# Antibody Fv substitutions against a bacterial cupin domain-containing protein

The target is a bacterial cupin domain-containing protein, possibly just one domain of it.

Target sequence: MKKNANLYDPSSASLSEEVTETLYVDEWVRIERIISTGQASPEGFWYDQKENEWVCVLEGQGAIQWEDGSTKVLDRGEWVLIPAHVRHRVLSTSATPPCIWLAFFWKC

Starting Fv, numbered sequentially along each chain: VH: QVQLQQWGAGLLKPSETLSLTCAVYGGPFSGYYWSWIRQPPGKGLEWIGEINSSGYTNYNPSLKSRVTMSVDTSKNQFSLKVSSVTAADTAVYFCARVNSLDQAMDVWGKGTTVTVSS VL: QSVLTQPPSASGTPGQRVSISCSGSSSDIGYSKVWWYQQLPGTAPKLLIFHNNFRPSGVPDRFSGSKSGTSASLAISGLRSEDEADYYCAAELASTLDVVFGTGTKVTVL

Every structure here is computed, and every effect on binding is judged from how a structure prediction model rates the interface, with nothing measured.

## Design 1: VH L101->K and VL S95->T

Combining VH L101->K in CDR-H3 with VL S95->T in CDR-L3 ranks far worse than the starting Fv, which remains the incumbent.

VH L101 nestles among target E27, W28, V29, F105, W106 and K107 and makes a backbone hydrogen bond to target R30. VL S95 makes one to target R87. The variant cannot be placed reliably, so its contacts are unknown. Burying a charge in the leucine's largely nonpolar site could be costly, but the threonine may contribute.

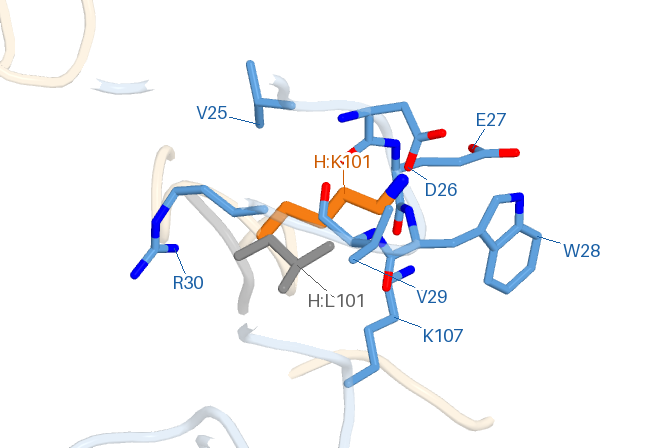
VH L101->K laid onto the earlier pose near target W28, V29 and K107, with the old side chain gray, the new one orange and target residues blue. The close-ups each come from a single predicted structure, whose polar contacts are dashed; a bond that most other predictions lack is treated as absent in the text.

## Design 2: VH Y32->F and VH L101->G

Predicted affinity decreases sharply with VH Y32->F in CDR-H1 and VH L101->G.

Phenylalanine lacks the hydroxyl that lets VH Y32 hydrogen-bond to target K107, and glycine removes the leucine side chain altogether. No dependable binding geometry emerges. Lost packing is a plausible cause, though it cannot be separated from the missing hydroxyl.

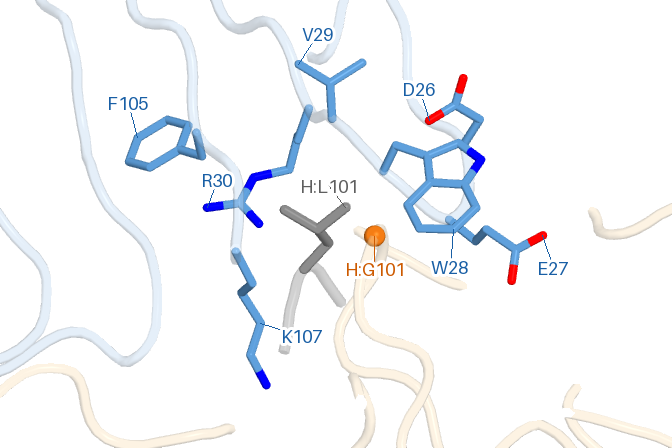
VH L101->G beside target E27, W28, V29 and F105.

## Design 3: VL H51->L

On its own, VL H51->L in CDR-L2 is predicted to boost binding greatly, and this design becomes the incumbent.

The histidine rests against target R30. Leucine keeps that contact and also reaches target V25. An aliphatic side chain probably suits these strand residues because it can cover both the valine and the hydrocarbon stem of the arginine. With nothing else changed, the credit belongs to this substitution.

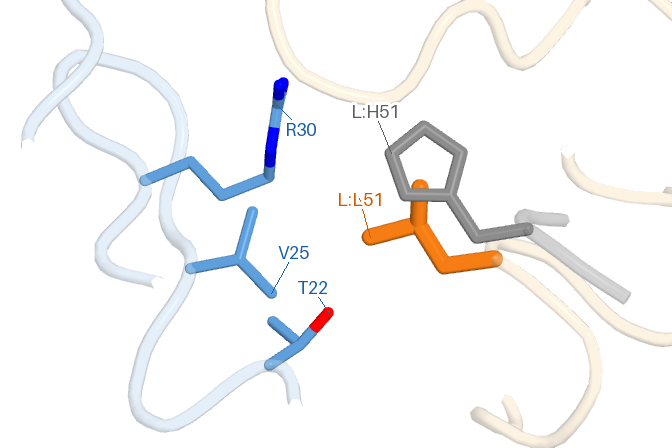
VL H51->L with target T22, V25 and R30.

## Design 4: VH L101->F and VL L97->Y

VH L101->F together with VL L97->Y in CDR-L3 is far inferior to the incumbent by the score.

Both substitutions replace an interface leucine with an aromatic ring. VH L101 occupies the site around target W28 and W106, while VL L97 lies against target D48 and K50. Crowding at either place is conceivable, but the modelled complex is too uncertain to show it.

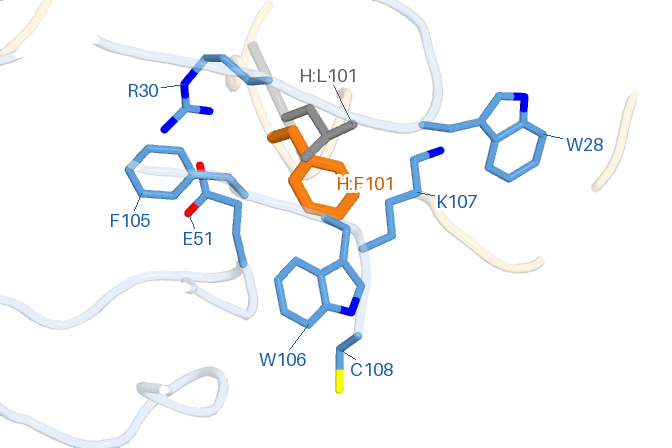
VH L101->F overlaid on the earlier pose, among target W28, F105, W106 and K107.

## Design 5: VH Y56->R and VH S100->I

The pair VH Y56->R in CDR-H2 and VH S100->I in CDR-H3 is expected to enhance affinity, and both are carried forward.

Arginine preserves the tyrosine's packing against target H85 and adds a hydrogen bond to it. Isoleucine contacts target K50 just as serine does, but offers more nonpolar surface to the lysine's long stem. Either change could account for the gain.

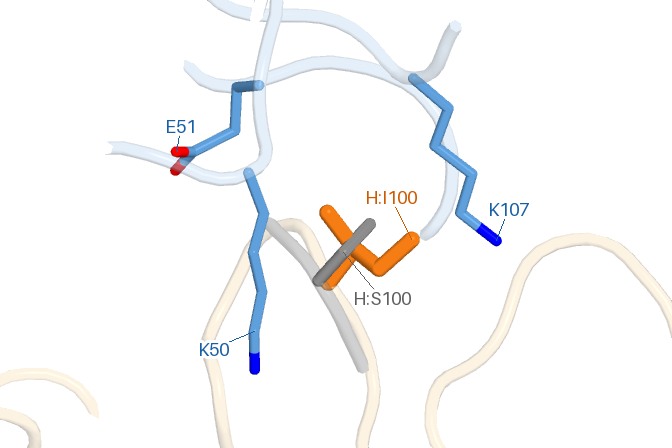
VH S100->I next to target K50, E51 and K107.

## Design 6: VH L101->M and VL L97->Q

With VH L101->M and VL L97->Q, the design ranks far worse.

Methionine retains most of the leucine's neighbors and the backbone bond to target R30, but loses target F105. Glutamine hydrogen-bonds to the backbone of target D48 while giving up contact with target K50, which gains a hydrogen bond from VH Q103. The added polar bonds apparently do not repay the loss of the leucines' fit.

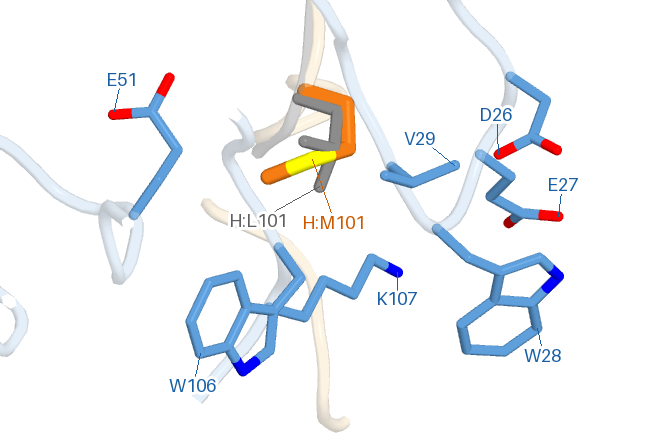
VH L101->M surrounded by target E27, W28, V29 and W106.

## Design 7: VL F50->W and VL A94->F

The framework substitution VL F50->W, paired with VL A94->F in CDR-L3, is predicted to diminish binding severely.

VL F50 only grazes target V25. VL A94 sits against target Y47, close enough for its backbone to hydrogen-bond with that of target D48. Such a close approach may leave little room for a ring. The variant has no trustworthy placement, however, and the tryptophan could also be responsible.

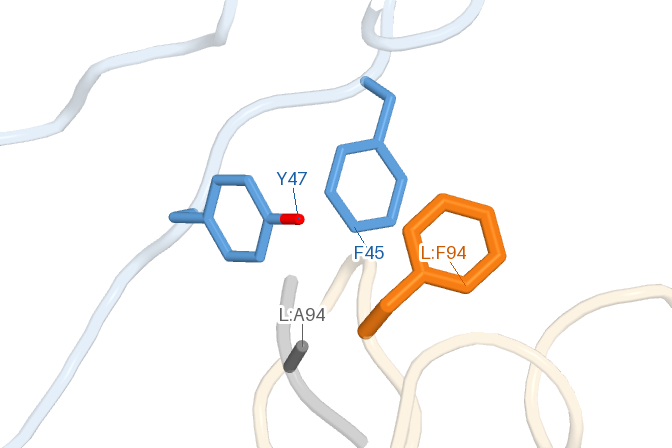
VL A94->F superimposed on the earlier pose beside target F45 and Y47.

## Design 8: VH G31->L and VL L97->H

Introducing VH G31->L in CDR-H1 and VL L97->H is expected to reduce affinity substantially.

VH position 31 trades its backbone hydrogen bond to target K107 for packing against target W28 and K107. The histidine hydrogen-bonds to the backbone of target D48, and its packing shifts to target Q49 and K50. Elsewhere, VH Q103 gains a bond to target K50 and VL G69 loses one to target E17. These mixed changes do not clearly explain so large a drop.

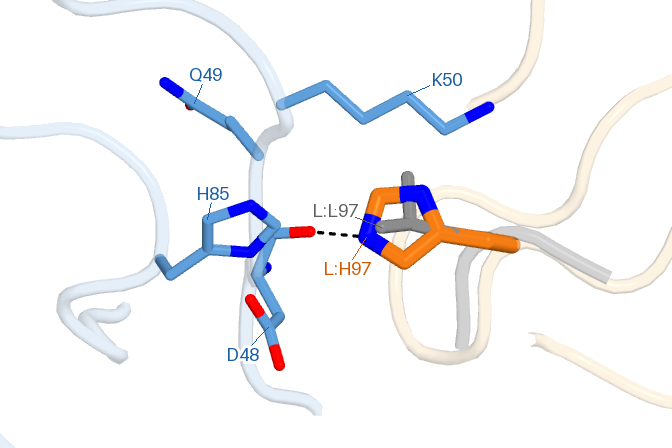
VL L97->H with target D48, Q49, K50 and H85.

## Design 9: VH R56->F and VH V98->A

VH R56->F plus VH V98->A in CDR-H3 ranks worse, so neither is kept.

Phenylalanine makes no lasting contact with the target, forfeiting the arginine's hydrogen bond and packing at target H85. Alanine loses only the valine's marginal contact with target K50. That makes the arginine the likelier loss, although valine might also support the shape of its loop.

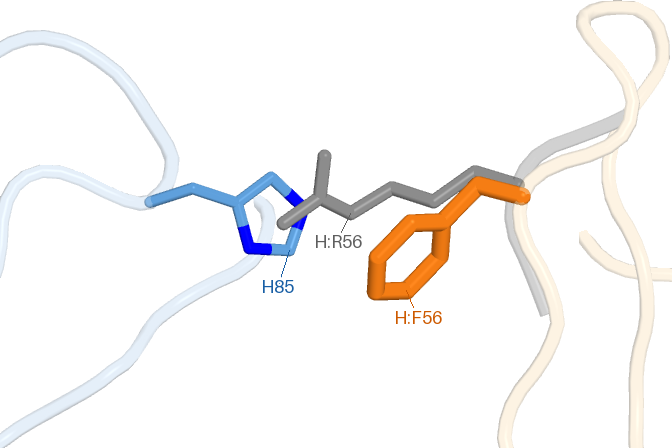
VH R56->F near target H85.

## Design 10: VL Y31->G and VL L51->F

When VL Y31->G in CDR-L1 accompanies VL L51->F, predicted affinity decreases steeply.

The tyrosine covers target P42, F45 and Y47, a loop patch of rings well suited to an aromatic partner, and glycine abandons it. Phenylalanine at VL position 51 meets target T22 and R30 in place of V25.

VH L101 also loses target E27, and VL G69 loses its bond to target E17. VL K33 is no longer near the like-charged target R30, but any relief seems outweighed.

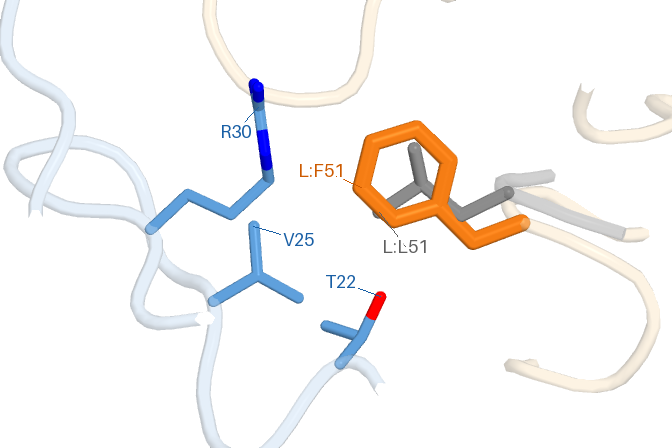
VL L51->F alongside target T22, V25 and R30.

## Design 11: VH L101->K and VL F54->L

This design joins VH L101->K to VL F54->L in CDR-L2 and is markedly inferior by the score.

Lysine keeps the backbone bond to target R30 but lies along target V25, D26 and E27, away from W28, F105 and W106. It seems to prefer the acidic rim to the leucine's nonpolar site. VL L54 keeps the phenylalanine's contact with target T22 but loses V25, and VH Q103 gains a hydrogen bond to target K50.

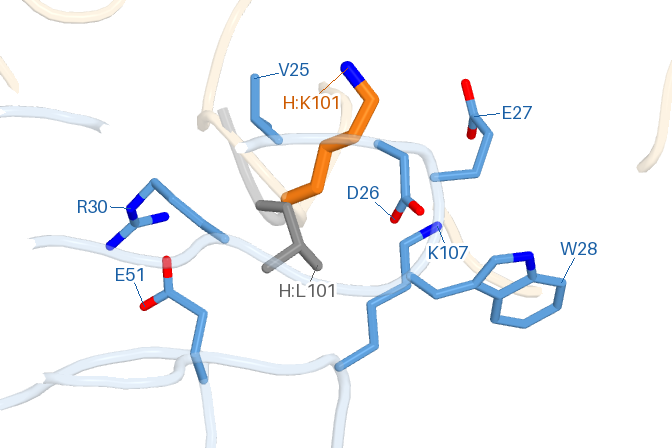
VH L101->K with target V25, D26, E27 and W28.

## Design 12: VL Y31->T and VL L51->N

VL Y31->T and VL L51->N together are predicted to diminish binding greatly.

Threonine is probably too short to span target P42, F45 and Y47 as tyrosine does, and asparagine offers a polar amide where leucine meets target V25. Both explanations rest on the incumbent's contacts, because the variant's position on the target is unresolved.

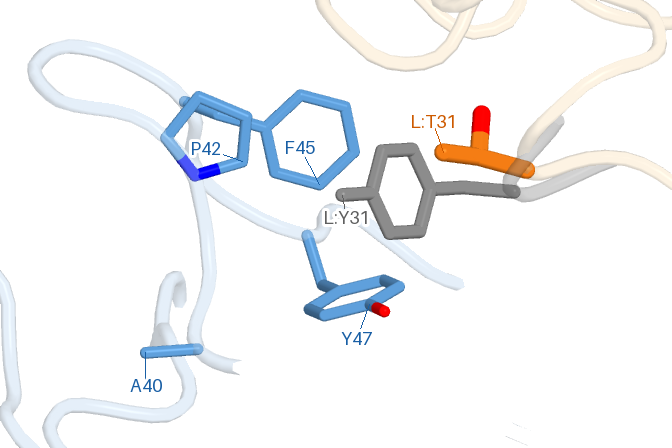
VL Y31->T laid onto the earlier pose by target A40, P42, F45 and Y47.

## Design 13: VL G30->R and VL F54->L

With VL G30->R in CDR-L1 and VL F54->L, predicted affinity increases, giving a new incumbent.

Glycine has no stable contact here, whereas arginine forms a salt bridge with target E17, which loses its backbone bond from VL G69. VL L54 again touches target T22 without V25. The new charge pair is the likelier benefit, though it is not isolated. Since VL L54 is tolerated here, suspicion in design 11 falls mainly on the lysine.

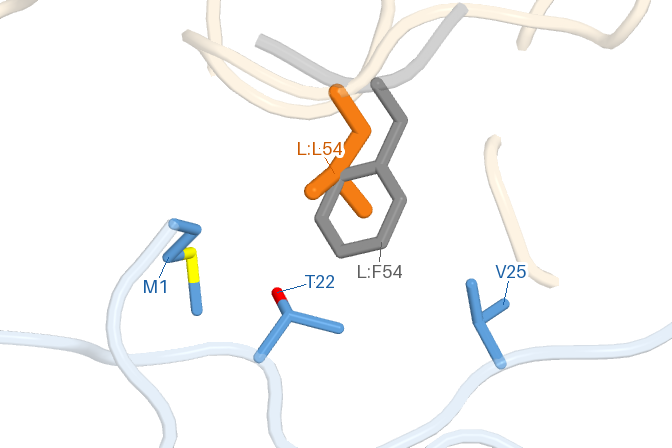
VL F54->L near target M1, T22 and V25.

## Design 14: VL A94->Y and VL S95->G

The adjacent CDR-L3 substitutions VL A94->Y and VL S95->G are expected to reduce affinity.

Tyrosine reaches target P42 and F45 but gives up the alanine's contact with target Y47 and its backbone pairing with target D48. Glycine loses the bond to target R87 and merely brushes target F45, W46 and R87.

The losses spread to the VH Q103 bond with target E51, VL D28 against target F45, and VL Y31 against target Y47. This suggests that the original loop helps seat its neighbors.

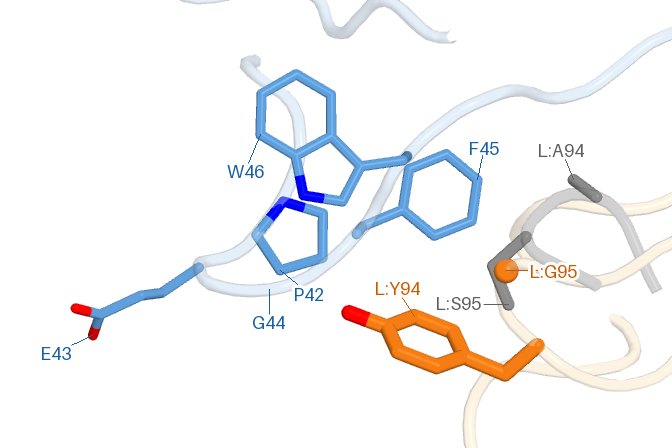
VL A94->Y and VL S95->G near target P42, F45 and W46, with the old binder laid onto the new pose.

## Design 15: VH Y33->F

VH Y33->F in CDR-H1 ranks about the same, and the incumbent keeps its tyrosine.

Either ring leans against target K50. The tyrosine's hydrogen bond to target H85 in the starting Fv is already absent from the incumbent, which may be why the hydroxyl is dispensable. VH L101 loses contact with target E51, and VL D28 with target F45, at no evident cost.

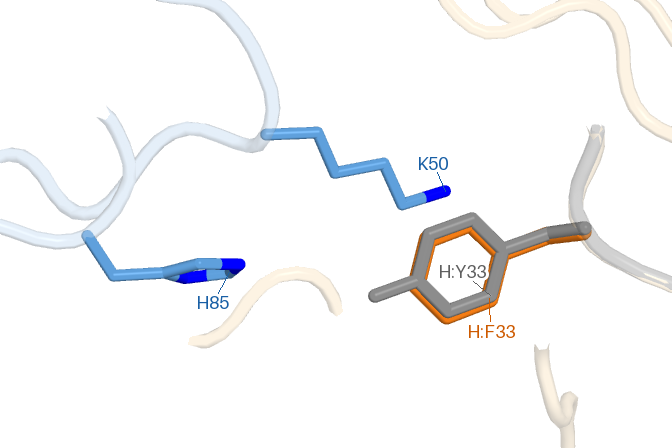
VH Y33->F beside target K50 and H85.

## Design 16: VH V98->N and VH D102->L

Changing CDR-H3 with VH V98->N and VH D102->L gives a design that is superior by the score and takes over as incumbent.

Asparagine, like valine, only skims target K50. Leucine turns the aspartate's glancing contact with target V25 into full packing, and replacing a carboxylate beside a valine plausibly explains the gain, though the asparagine may help.

VH I100 now also meets target E51, and VL R30 settles against target E17. The contacts of VH L101 with target E51 and VL D28 with target F45 disappear.

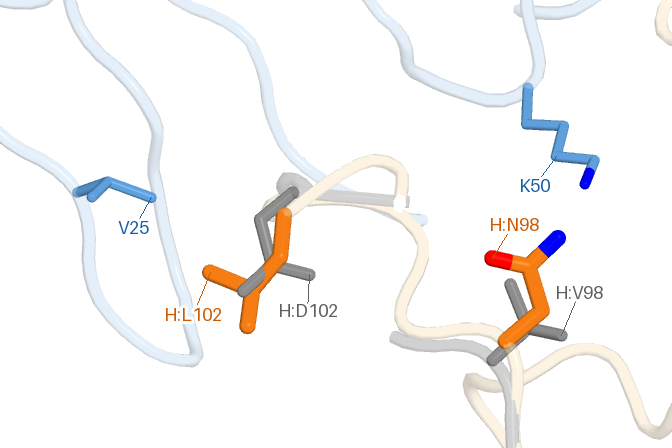
VH D102->L and VH V98->N with target V25 and K50.

## Design 17: VH L101->F

Made alone, VH L101->F is predicted to diminish binding, so leucine stays.

The ring still touches target E27 and W28 and picks up K107, but loses target V29, F105 and W106 along with the backbone bond to target R30. Hydrophobicity alone appears insufficient: the site seems to need leucine's size and branched shape.

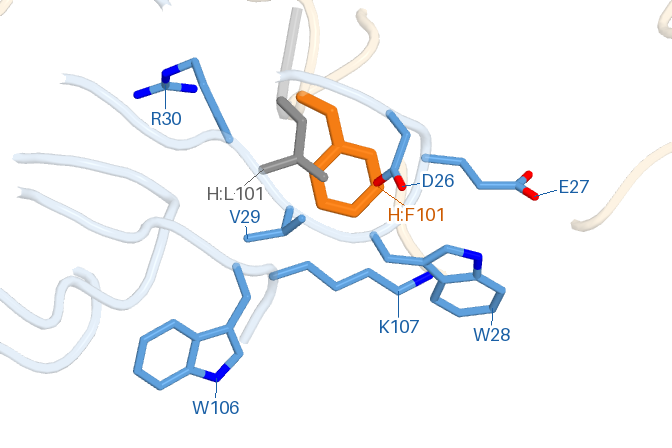
VH L101->F among target E27, W28, R30 and K107.

## The overall best design

Design 16 is the best of the series and ranks far better than the start, with a confidently predicted interface. It carries VH Y56->R, V98->N, S100->I and D102->L, plus VL G30->R, H51->L and F54->L.

Final sequence: VH: QVQLQQWGAGLLKPSETLSLTCAVYGGPFSGYYWSWIRQPPGKGLEWIGEINSSGRTNYNPSLKSRVTMSVDTSKNQFSLKVSSVTAADTAVYFCARNNILLQAMDVWGKGTTVTVSS VL: QSVLTQPPSASGTPGQRVSISCSGSSSDIRYSKVWWYQQLPGTAPKLLIFLNNLRPSGVPDRFSGSKSGTSASLAISGLRSEDEADYYCAAELASTLDVVFGTGTKVTVL

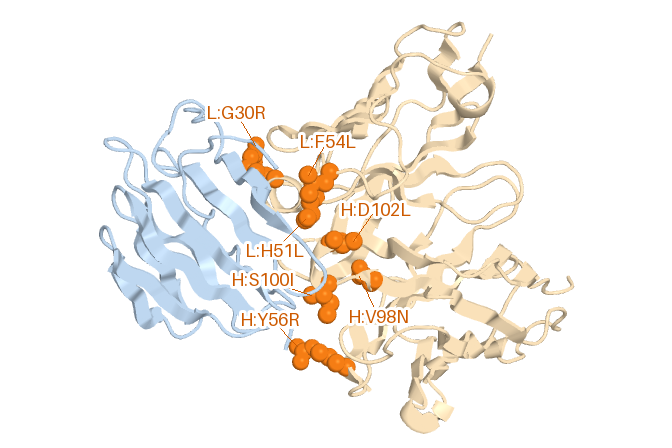
The whole final complex, with the target pale blue, the binder pale orange and side chains that differ from the start as orange spheres.

## What this target wants from a binder

The predictions favor leucine at VH 101, fitted against target W28, V29, F105 and W106. Every design with lysine, glycine, methionine or phenylalanine there ranks worse, although only phenylalanine is tested alone. They also favor aliphatic cover for target V25, most clearly from VL L51 and probably from VH L102, and an aromatic VL Y31 across target P42, F45 and Y47.

Target K50 is best accommodated by packing from VH Y33, VH I100 and VL L97, with salt bridges from VH E50 and VL E92, neither of which is varied. Arginines appear useful at VH 56 for target H85 and at VL 30 for target E17, though each arrives with a second substitution. Small residues at VH G31, VL A94 and VL S95 go with backbone hydrogen bonds to target K107, D48 and R87, respectively.

The predictions argue against charge at VH 101, bulky rings at VL 94, polar or aromatic replacements at VL 51 or VL 97, and shortening VL Y31, with the caveat that most of this evidence comes from paired substitutions. They favor new polar contacts when the existing nonpolar fit is largely preserved.